A tyrosine on a loop of the target, an RNA-binding S4 domain-containing protein from Thermotogales, sits amid the site where a 126-residue nanobody is modelled to bind. All structures and mutational effects here are inferred by computation, not measured.

Target sequence: MRIDKFLKLSGLIKRRKVSQEMIKAKMVKRNGITLKAGSRISEGDVLEIEFYNKRLKIRVKNLDPKKPEYEVLEETRVWSDSP

Starting nanobody: QVQLVESGGGLVQPGGSLRLSCAASGSDFDISNMGWYRQAPGKQRELVAHISFEDYINYADSVKGRFTISRDNAKNTVYLQMNSLKPEDTAVYYCNERRRRRGAGGFNPEGYETSWGQGTQVTVSS

Computed backbone of the complex, before any changes:
């Protein structure tokens, strides 16, 4: 499954265009390696995703074509005090 | 280079409404975090409303229920709908854009790049 499709279908990001721009901006990593536009992911992959005030580390549980699932491994609050 | 241009300010009676707009250029707007700040004479600049690139929204307590922030990514524009205006809302309103600084590998712990508009005056007076 493409990473931008996964981010939208899993509910992590509402808009697929935003997911695509996040990947271009190097805001998504797999095991410390930045994903490229059009990257595909596999079940069991560990992803790090940069949000505006937090960083999530997740594991891909399944790639169900309608509702892929993940589990949150870590959540780190970042930049919450800088308006 | 990011440029932010506010518009929609003016003089309005108490209980009135205004809609502020902020047009962004030179920005990667789809992943930008946008906000409205205000500064009254003799006071520090304060957050009014914030909307993240993932559409997470925060308001200052003093404006909750009266103000609504929104964004139109196709127009690179953020809005502030201000209803039920009060004299204490009188201030210069500033548009703000923030995004993470880019580093090698995409994540940068060194903070945000921040840009400010020139401001638009809102005056609430009878």
């Amino acid at each position: 499954m493409r990473i931008d499709k996964f981010l939208k279908l899993s509910g992590l990001i509402k808009r697929r265009k935003v997911s695509q721009e996040m990947i271009k901006a190097k805001m998504v990593k797999r095991n410390g390696i930045t994903l490229k536009a059009g990257s595909r992911i596999s079940e069991g992959d560990v992803l790090e995703i940069e949000f505006y005030n937090k960083r999530l580390k997740i594991r891909v549980k399944n790639l169900d074509p309608k509702k892929p699932e993940y589990e949150v491994l870590e959540e780190t609050r970042v930049w919450s005090d800088s308006p | 280079q990011v440029q932010l241009v506010e518009s929609g300010g003016g003089l309005v009676q108490p209980g009135g409404s205004l809609r502020l707009s902020c047009a962004a250029s030179g920005s990667d707007f789809d992943i930008s975090n946008m906000g409205w700040y205000r500064q009254a004479p003799g006071k520090q600049r304060e957050l009014v409303a914030h909307i993240s690139f993932e559409d997470y929204i925060n308001y200052a307590d003093s404006v909750k229920g009266r103000f609504t922030i929104s964004r139109d990514n196709a127009k690179n524009t953020v809005y502030l709908q201000m209803n039920s205006l009060k004299p204490e809302d009188t201030a210069v309103y500033y548009c703000n854009e923030r995004r993470r600084r880019r580093g090698a590998g995409g994540f940068n712990p060194e903070g945000y790049e921040t840009s400010w508009g020139q401001g638009t005056q809102v005056t609430v007076s009878s």

Numbering is sequential along each chain, with no antibody scheme applied. At the start, binder N33, H50, S52, F53 and E54 surround that tyrosine, target Y52. CDR1 lies along the target helix bearing K17 and E21, while CDR3 reaches the strand bearing E48 and E50. Each design mutates the incumbent, the best nanobody so far.

Design 1. Applied to this binder, R102Q/Y112F is predicted to be neutral for binding. In CDR3, R102 only grazes target K24 and A25, and glutamine stays peripheral. F112 settles against target Y52 and W79, where the tyrosine merely brushed Y52, but the added packing brings no evident benefit. The starting nanobody remains the incumbent.

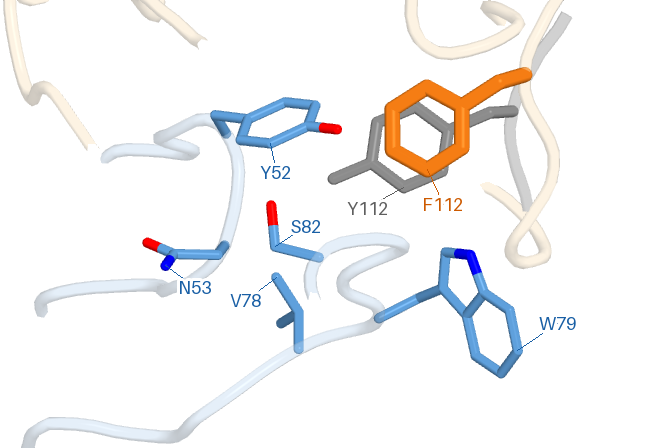
Y112F beside target Y52, V78 and W79, with the old side chain gray, the new one orange and target residues blue. Throughout, dashed lines are the polar contacts of just the one model drawn; the text follows the consensus of the predictions, so the two can differ.

Design 2. The predicted outcome of R98N/R100F is a large loss of binding. In the incumbent's CDR3, R98 rests on target S82 and R100 forms a salt bridge with target E50. Phenylalanine cannot pair with that carboxylate, but the mutant has no reliable pose, and neither mutation can be singled out.

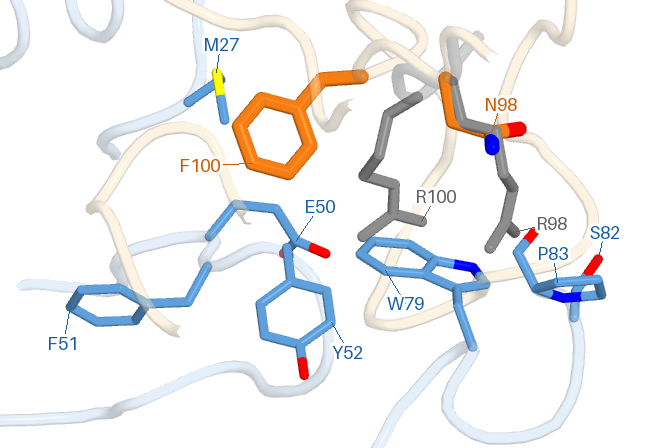
R98N/R100F laid onto the earlier design's pose, near target E50, Y52, W79 and S82.

Design 3. Relative to the incumbent, E54L/F107M greatly weakens the modelled association. E54 in CDR2 hydrogen-bonds to the backbone of target Y52, and F107 in CDR3 covers target K29, E48 and E50. Losing either the polar group or the flat ring could matter, though the new contacts are too uncertain to read.

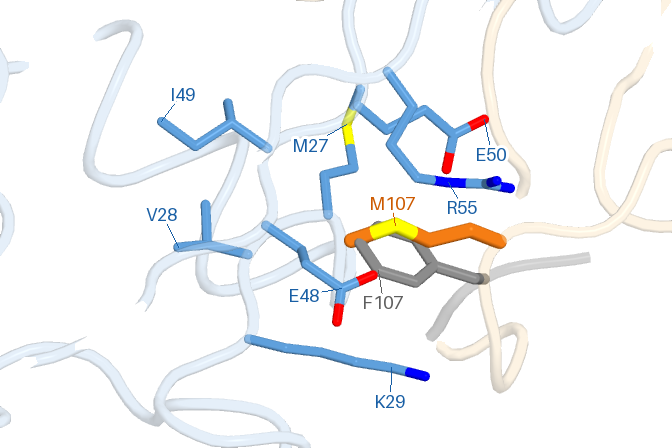
F107M with target K29, E48 and E50.

Design 4. Model output for D55E: improved binding. In CDR2, D55 forms a salt bridge with target R15. Glutamate keeps it and also reaches target K14, packing against it and pairing with its charge. The extra methylene probably lets the same negative charge serve more of this basic loop. D55E is carried forward.

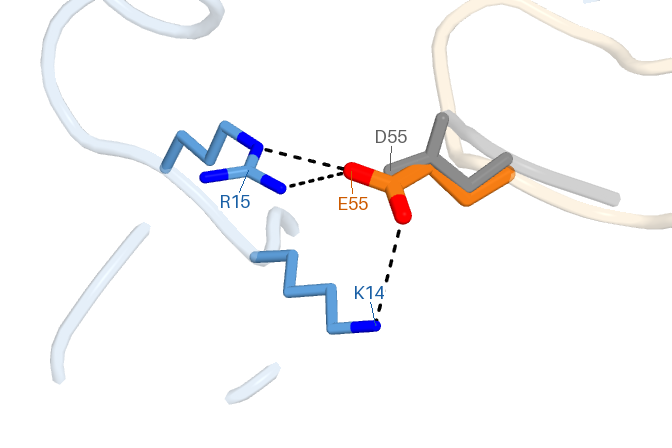
D55E with target K14 and R15.

Design 5. Honestly, the R98N/Y112R mutant looks like a wash in the prediction. Binder R98 now only skims target Y52 and P83, so asparagine may have little to lose. Binder position 112 trades packing on target W79 for a hydrogen bond to the Y52 backbone. The incumbent stays.

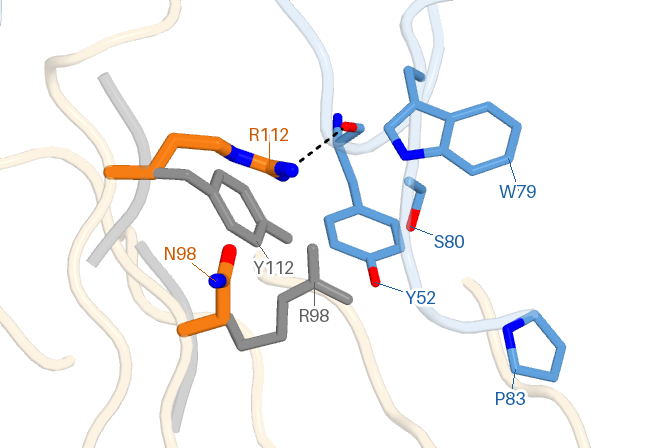
R98N/Y112R near target Y52, W79 and P83.

Design 6. F53W/Y112F is predicted to be strongly detrimental to binding. F53 in CDR2 occupies a hydrophobic patch formed by target V18, M22, M27, F51 and Y52, while binder Y112 leans on target W79. The mutant cannot be placed with confidence. Since Y112F was tolerated in design 1, an oversized indole at 53 is the likelier cause, though it is not tested alone.

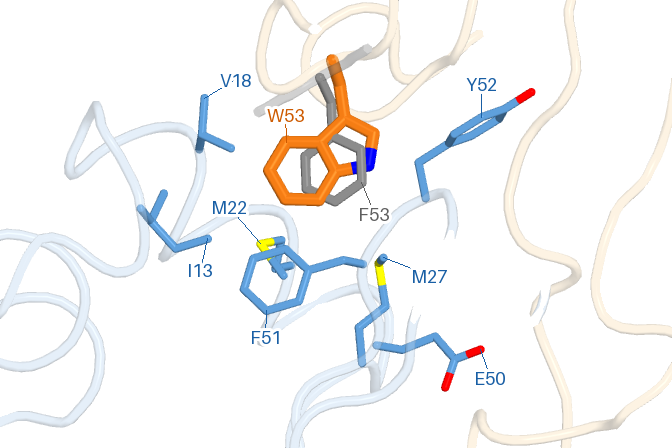
F53W among target V18, M22, M27, F51 and Y52.

Design 7. The computed outcome of R100N/F107W is a gain in binding. Binder R100 pairs with target E50 but also sits near the like charge of target R55. Neutral N100 instead hydrogen-bonds to target E50, W79 and the Y52 backbone. W107 covers much the same strand surface as phenylalanine, minus target E50. Elsewhere, binder L47 and H50 gain contact with target P83, and binder R102 bonds to the target K26 backbone. The credit cannot be divided, and both mutations join the incumbent.

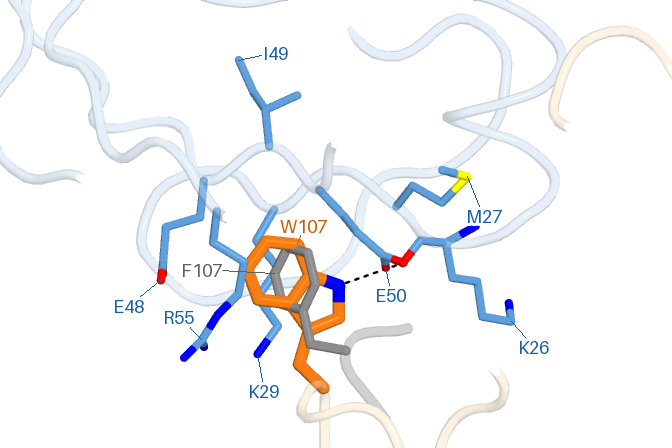
F107W with target M27, K29, E48, I49 and R55.

Design 8. Against the incumbent, D28K/R102M sharply weakens the predicted association. K28 in CDR1 removes a like-charge approach to target E21 but finds no stable partner. M102 touches target M27 and E50, giving up arginine's salt bridge to E50 and its bond to the K26 backbone. Binder N100 also loses its bonds to target Y52 and W79. These polar losses plausibly outweigh any relief of repulsion.

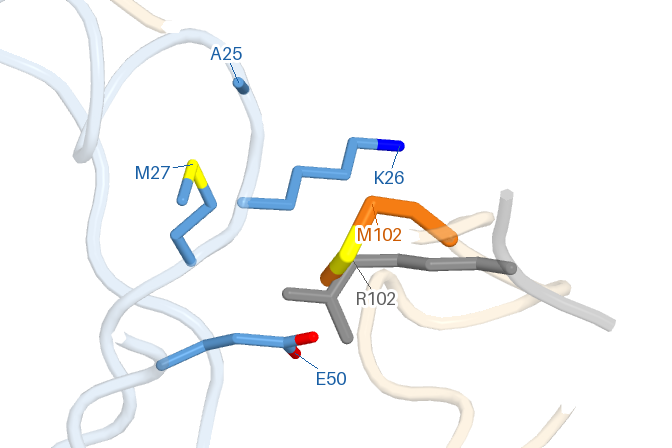
R102M with target A25, K26, M27 and E50.

Design 9. Model output for R98G/Y112F: severely impaired binding. In the incumbent, R98 lies against target Y52 and Y112 against target W79. Glycine removes a side chain and may loosen CDR3, but no dependable pose is available to confirm this.

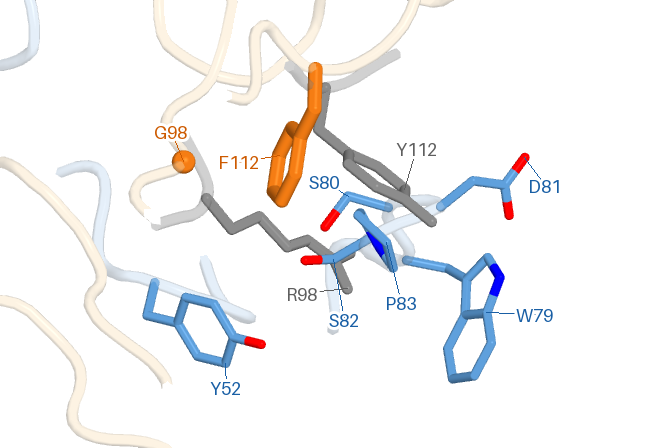
R98G/Y112F near target Y52, W79 and P83.

Design 10. The R98I mutant looks like a long step backward in the model. Isoleucine only grazes target Y52 and S82. Binder N100 loses its bonds to target Y52 and W79, and binder P109 leaves W79. R98 thus seems to support the present CDR3 arrangement, a role it may have lacked when R98N was tolerated in design 5.

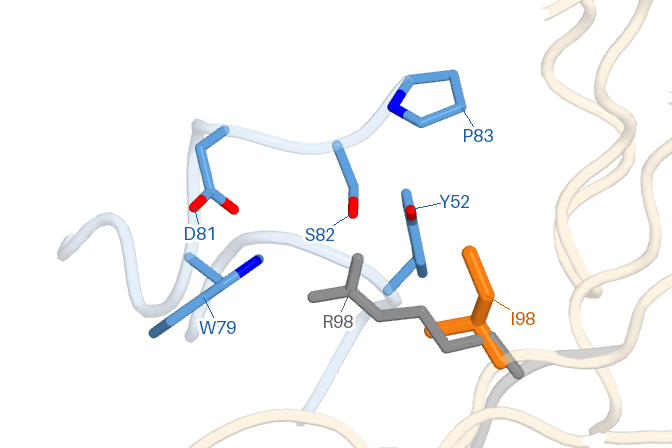
R98I with target Y52, W79 and S82.

Design 11. Applied to this binder, D30G/E55K is predicted to be highly detrimental. D30 in CDR1 pairs with target K17, and binder E55 with target K14 and R15. The mutant, which yields no trustworthy pose, removes both acids and adds a positive charge on the side facing this basic stretch. Either change could be responsible.

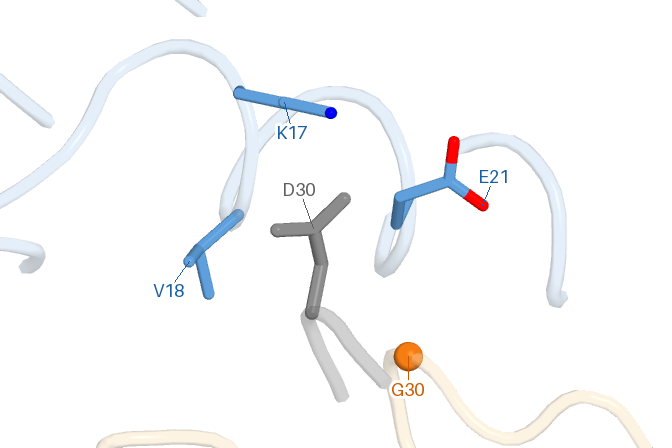
D30G with target K17, V18 and E21.

Design 12. The expected outcome of R98M/W107F is a large loss of binding. M98 contacts target P83 in place of Y52, and F107 keeps most of tryptophan's contacts but misses target I49. Binder L47 and H50 release target P83, and binder P109 releases target W79. The damage may echo R98I, but the smaller ring could contribute.

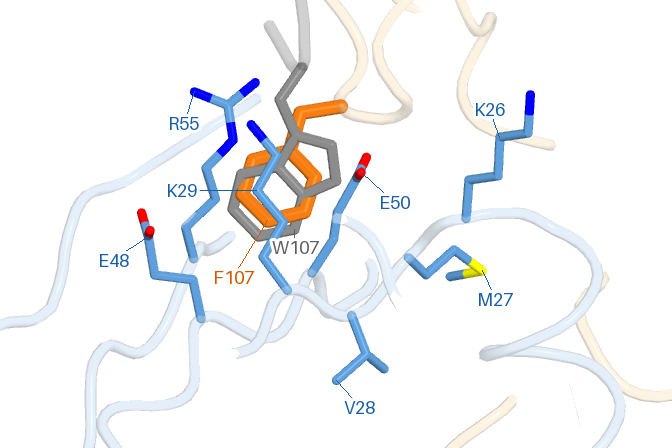
W107F with target M27, K29, E48 and R55.

Design 13. Relative to the incumbent, E54N/Y112R strengthens the modelled association. Binder position 54 exchanges its bond to the target Y52 backbone for bonds to the L12 and K14 backbone, and packs against I13 as well as F51. An amide suits exposed backbone because it both donates and accepts hydrogen bonds. R112 retains target W79, adds Y52 and forms a salt bridge with D81. Either mutation could drive the gain, and both are carried forward.

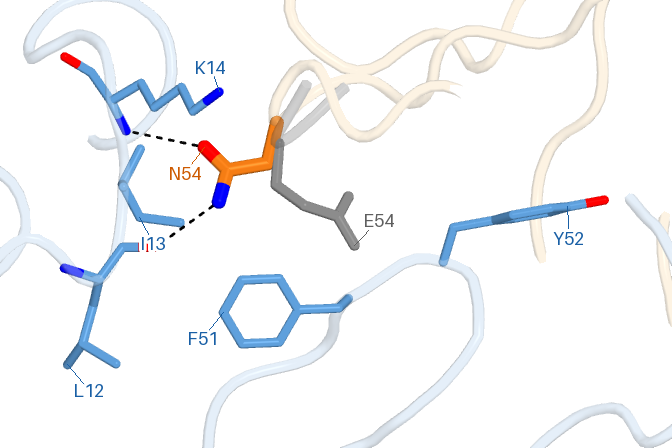
E54N with target L12, I13, K14, F51 and Y52.

Design 14. Model output for I31M/N100V: greatly impaired binding. I31 in CDR1 nestles against target E21, M22 and M27. Binder N100 now bonds to target W79 and the backbone of F51 and Y52. Valine's side chain cannot make those bonds, and methionine may fit the helix poorly, but the mutant's placement is too uncertain to tell.

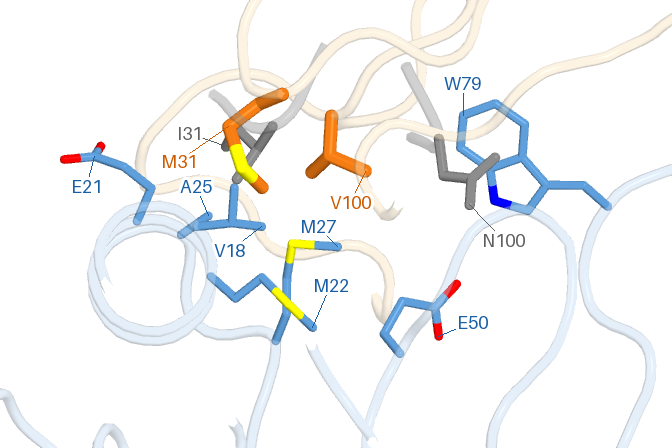
I31M/N100V near target E21, M22, M27 and W79.

Design 15. Honestly, the N54I mutant looks like a major predicted setback. Isoleucine still touches target I13 and F51 but loses the bonds to the L12 and K14 backbone. The pose shifts, and framework Y37 and L47 lose their contacts with target P83. New salt bridges, from binder R98 to target D81 and binder R102 to target E21, do not compensate. Polar anchoring at 54 seems to help position the nanobody.

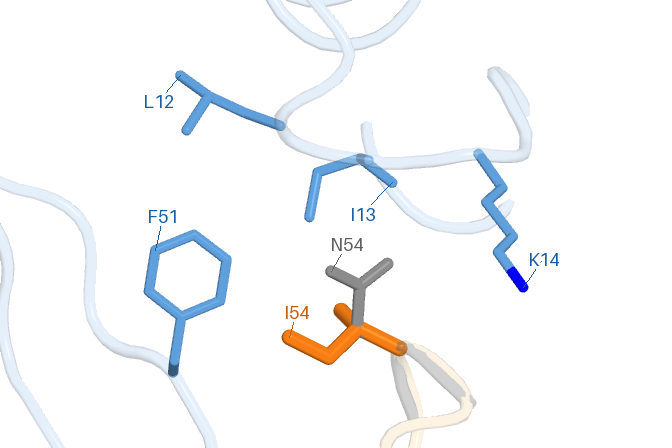
N54I with target L12, I13, K14 and F51.

Design 16. N33L/N54Q is predicted to be very harmful to binding. N33 in CDR1 flanks target Y52, and binder N54 holds the target loop around I13. Glutamine keeps the amide but may overreach, while leucine changes the shape and polarity beside Y52. Without a credible pose, both explanations stay open.

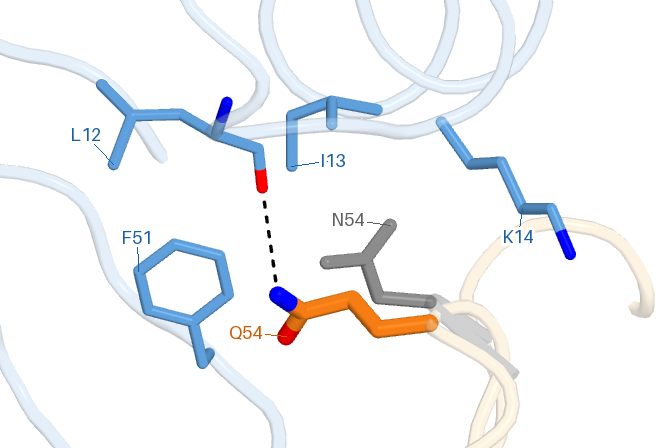
N54Q with target L12, I13, K14 and F51.

Design 17. The computed outcome of F53N/W107Q is a steep loss of binding. Of the hydrophobic patch under binder F53, asparagine retains only target V18. Q107 makes no lasting contact where tryptophan covered target K29, E48, I49 and R55, and the pose moves. Small amides apparently cannot replace both aromatic surfaces at once.

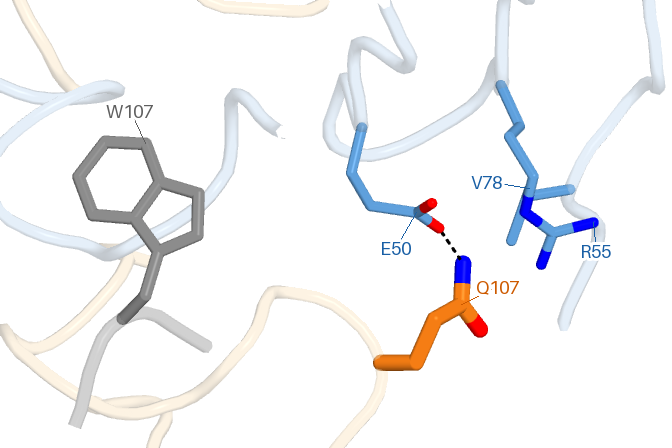
W107Q with the old binder laid onto the new pose, near target E50, R55 and V78.

Design 18. Compared with the incumbent, N54I/N108I greatly weakens the predicted association. N108 in CDR3 only brushes target R55 and T76, whereas binder N54 bonds to the target backbone. No reliable pose emerges. N54I alone was already damaging, so this says little about position 108.

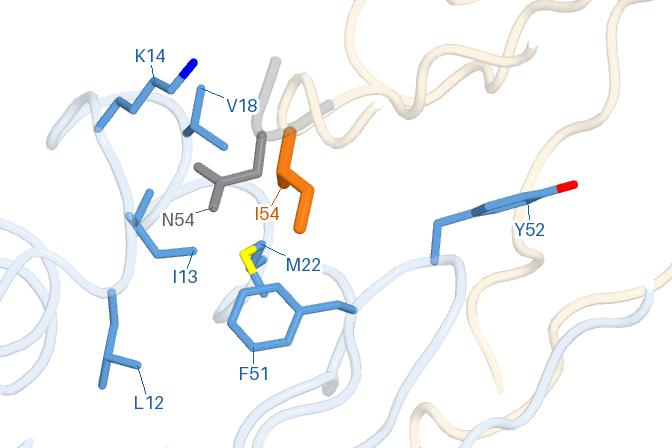
N54I near target L12, I13, K14, F51 and Y52.

The best overall is design 13, which carries E54N/D55E/R100N/F107W/Y112R. It is predicted to bind far better than the start, with a confidently modelled interface.

Final sequence: QVQLVESGGGLVQPGGSLRLSCAASGSDFDISNMGWYRQAPGKQRELVAHISFNEYINYADSVKGRFTISRDNAKNTVYLQMNSLKPEDTAVYYCNERRNRRGAGGWNPEGRETSWGQGTQVTVSS

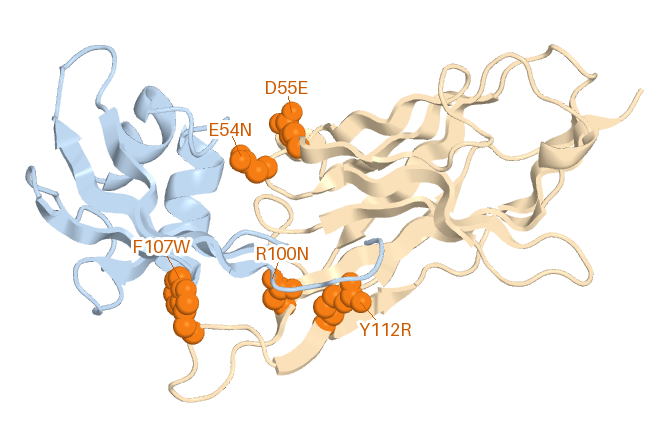
The whole final complex, with the target pale blue, the binder pale orange and the side chains that differ from the start as orange spheres.

The predictions favor a binder that surrounds target Y52 and anchors on either side of it. In CDR2, that means phenylalanine at 53 for the hydrophobic patch, asparagine at 54 for the backbone of target L12 and K14, and glutamate at 55 for the basic K14 and R15. The best design also keeps CDR1 D30 against target K17 and I31 against the helix.

In CDR3, the favored combination is arginine at 98 against target Y52, a small neutral amide at 100 for target W79 and nearby backbone, and tryptophan at 107 across the target strands. Arginine at 102 reaches the target K26 backbone, and arginine at 112 pairs with target D81. Only binder positions 54, 55 and 98 are tested alone, so the other preferences are less certain.

The predictions disfavor hydrophobic replacements at binder positions 54 and 98 and, in paired mutations, at 100 and 102. They also disfavor designs that enlarge the ring at 53, remove both aromatic anchors, or strip the acids facing target K14, R15 and K17.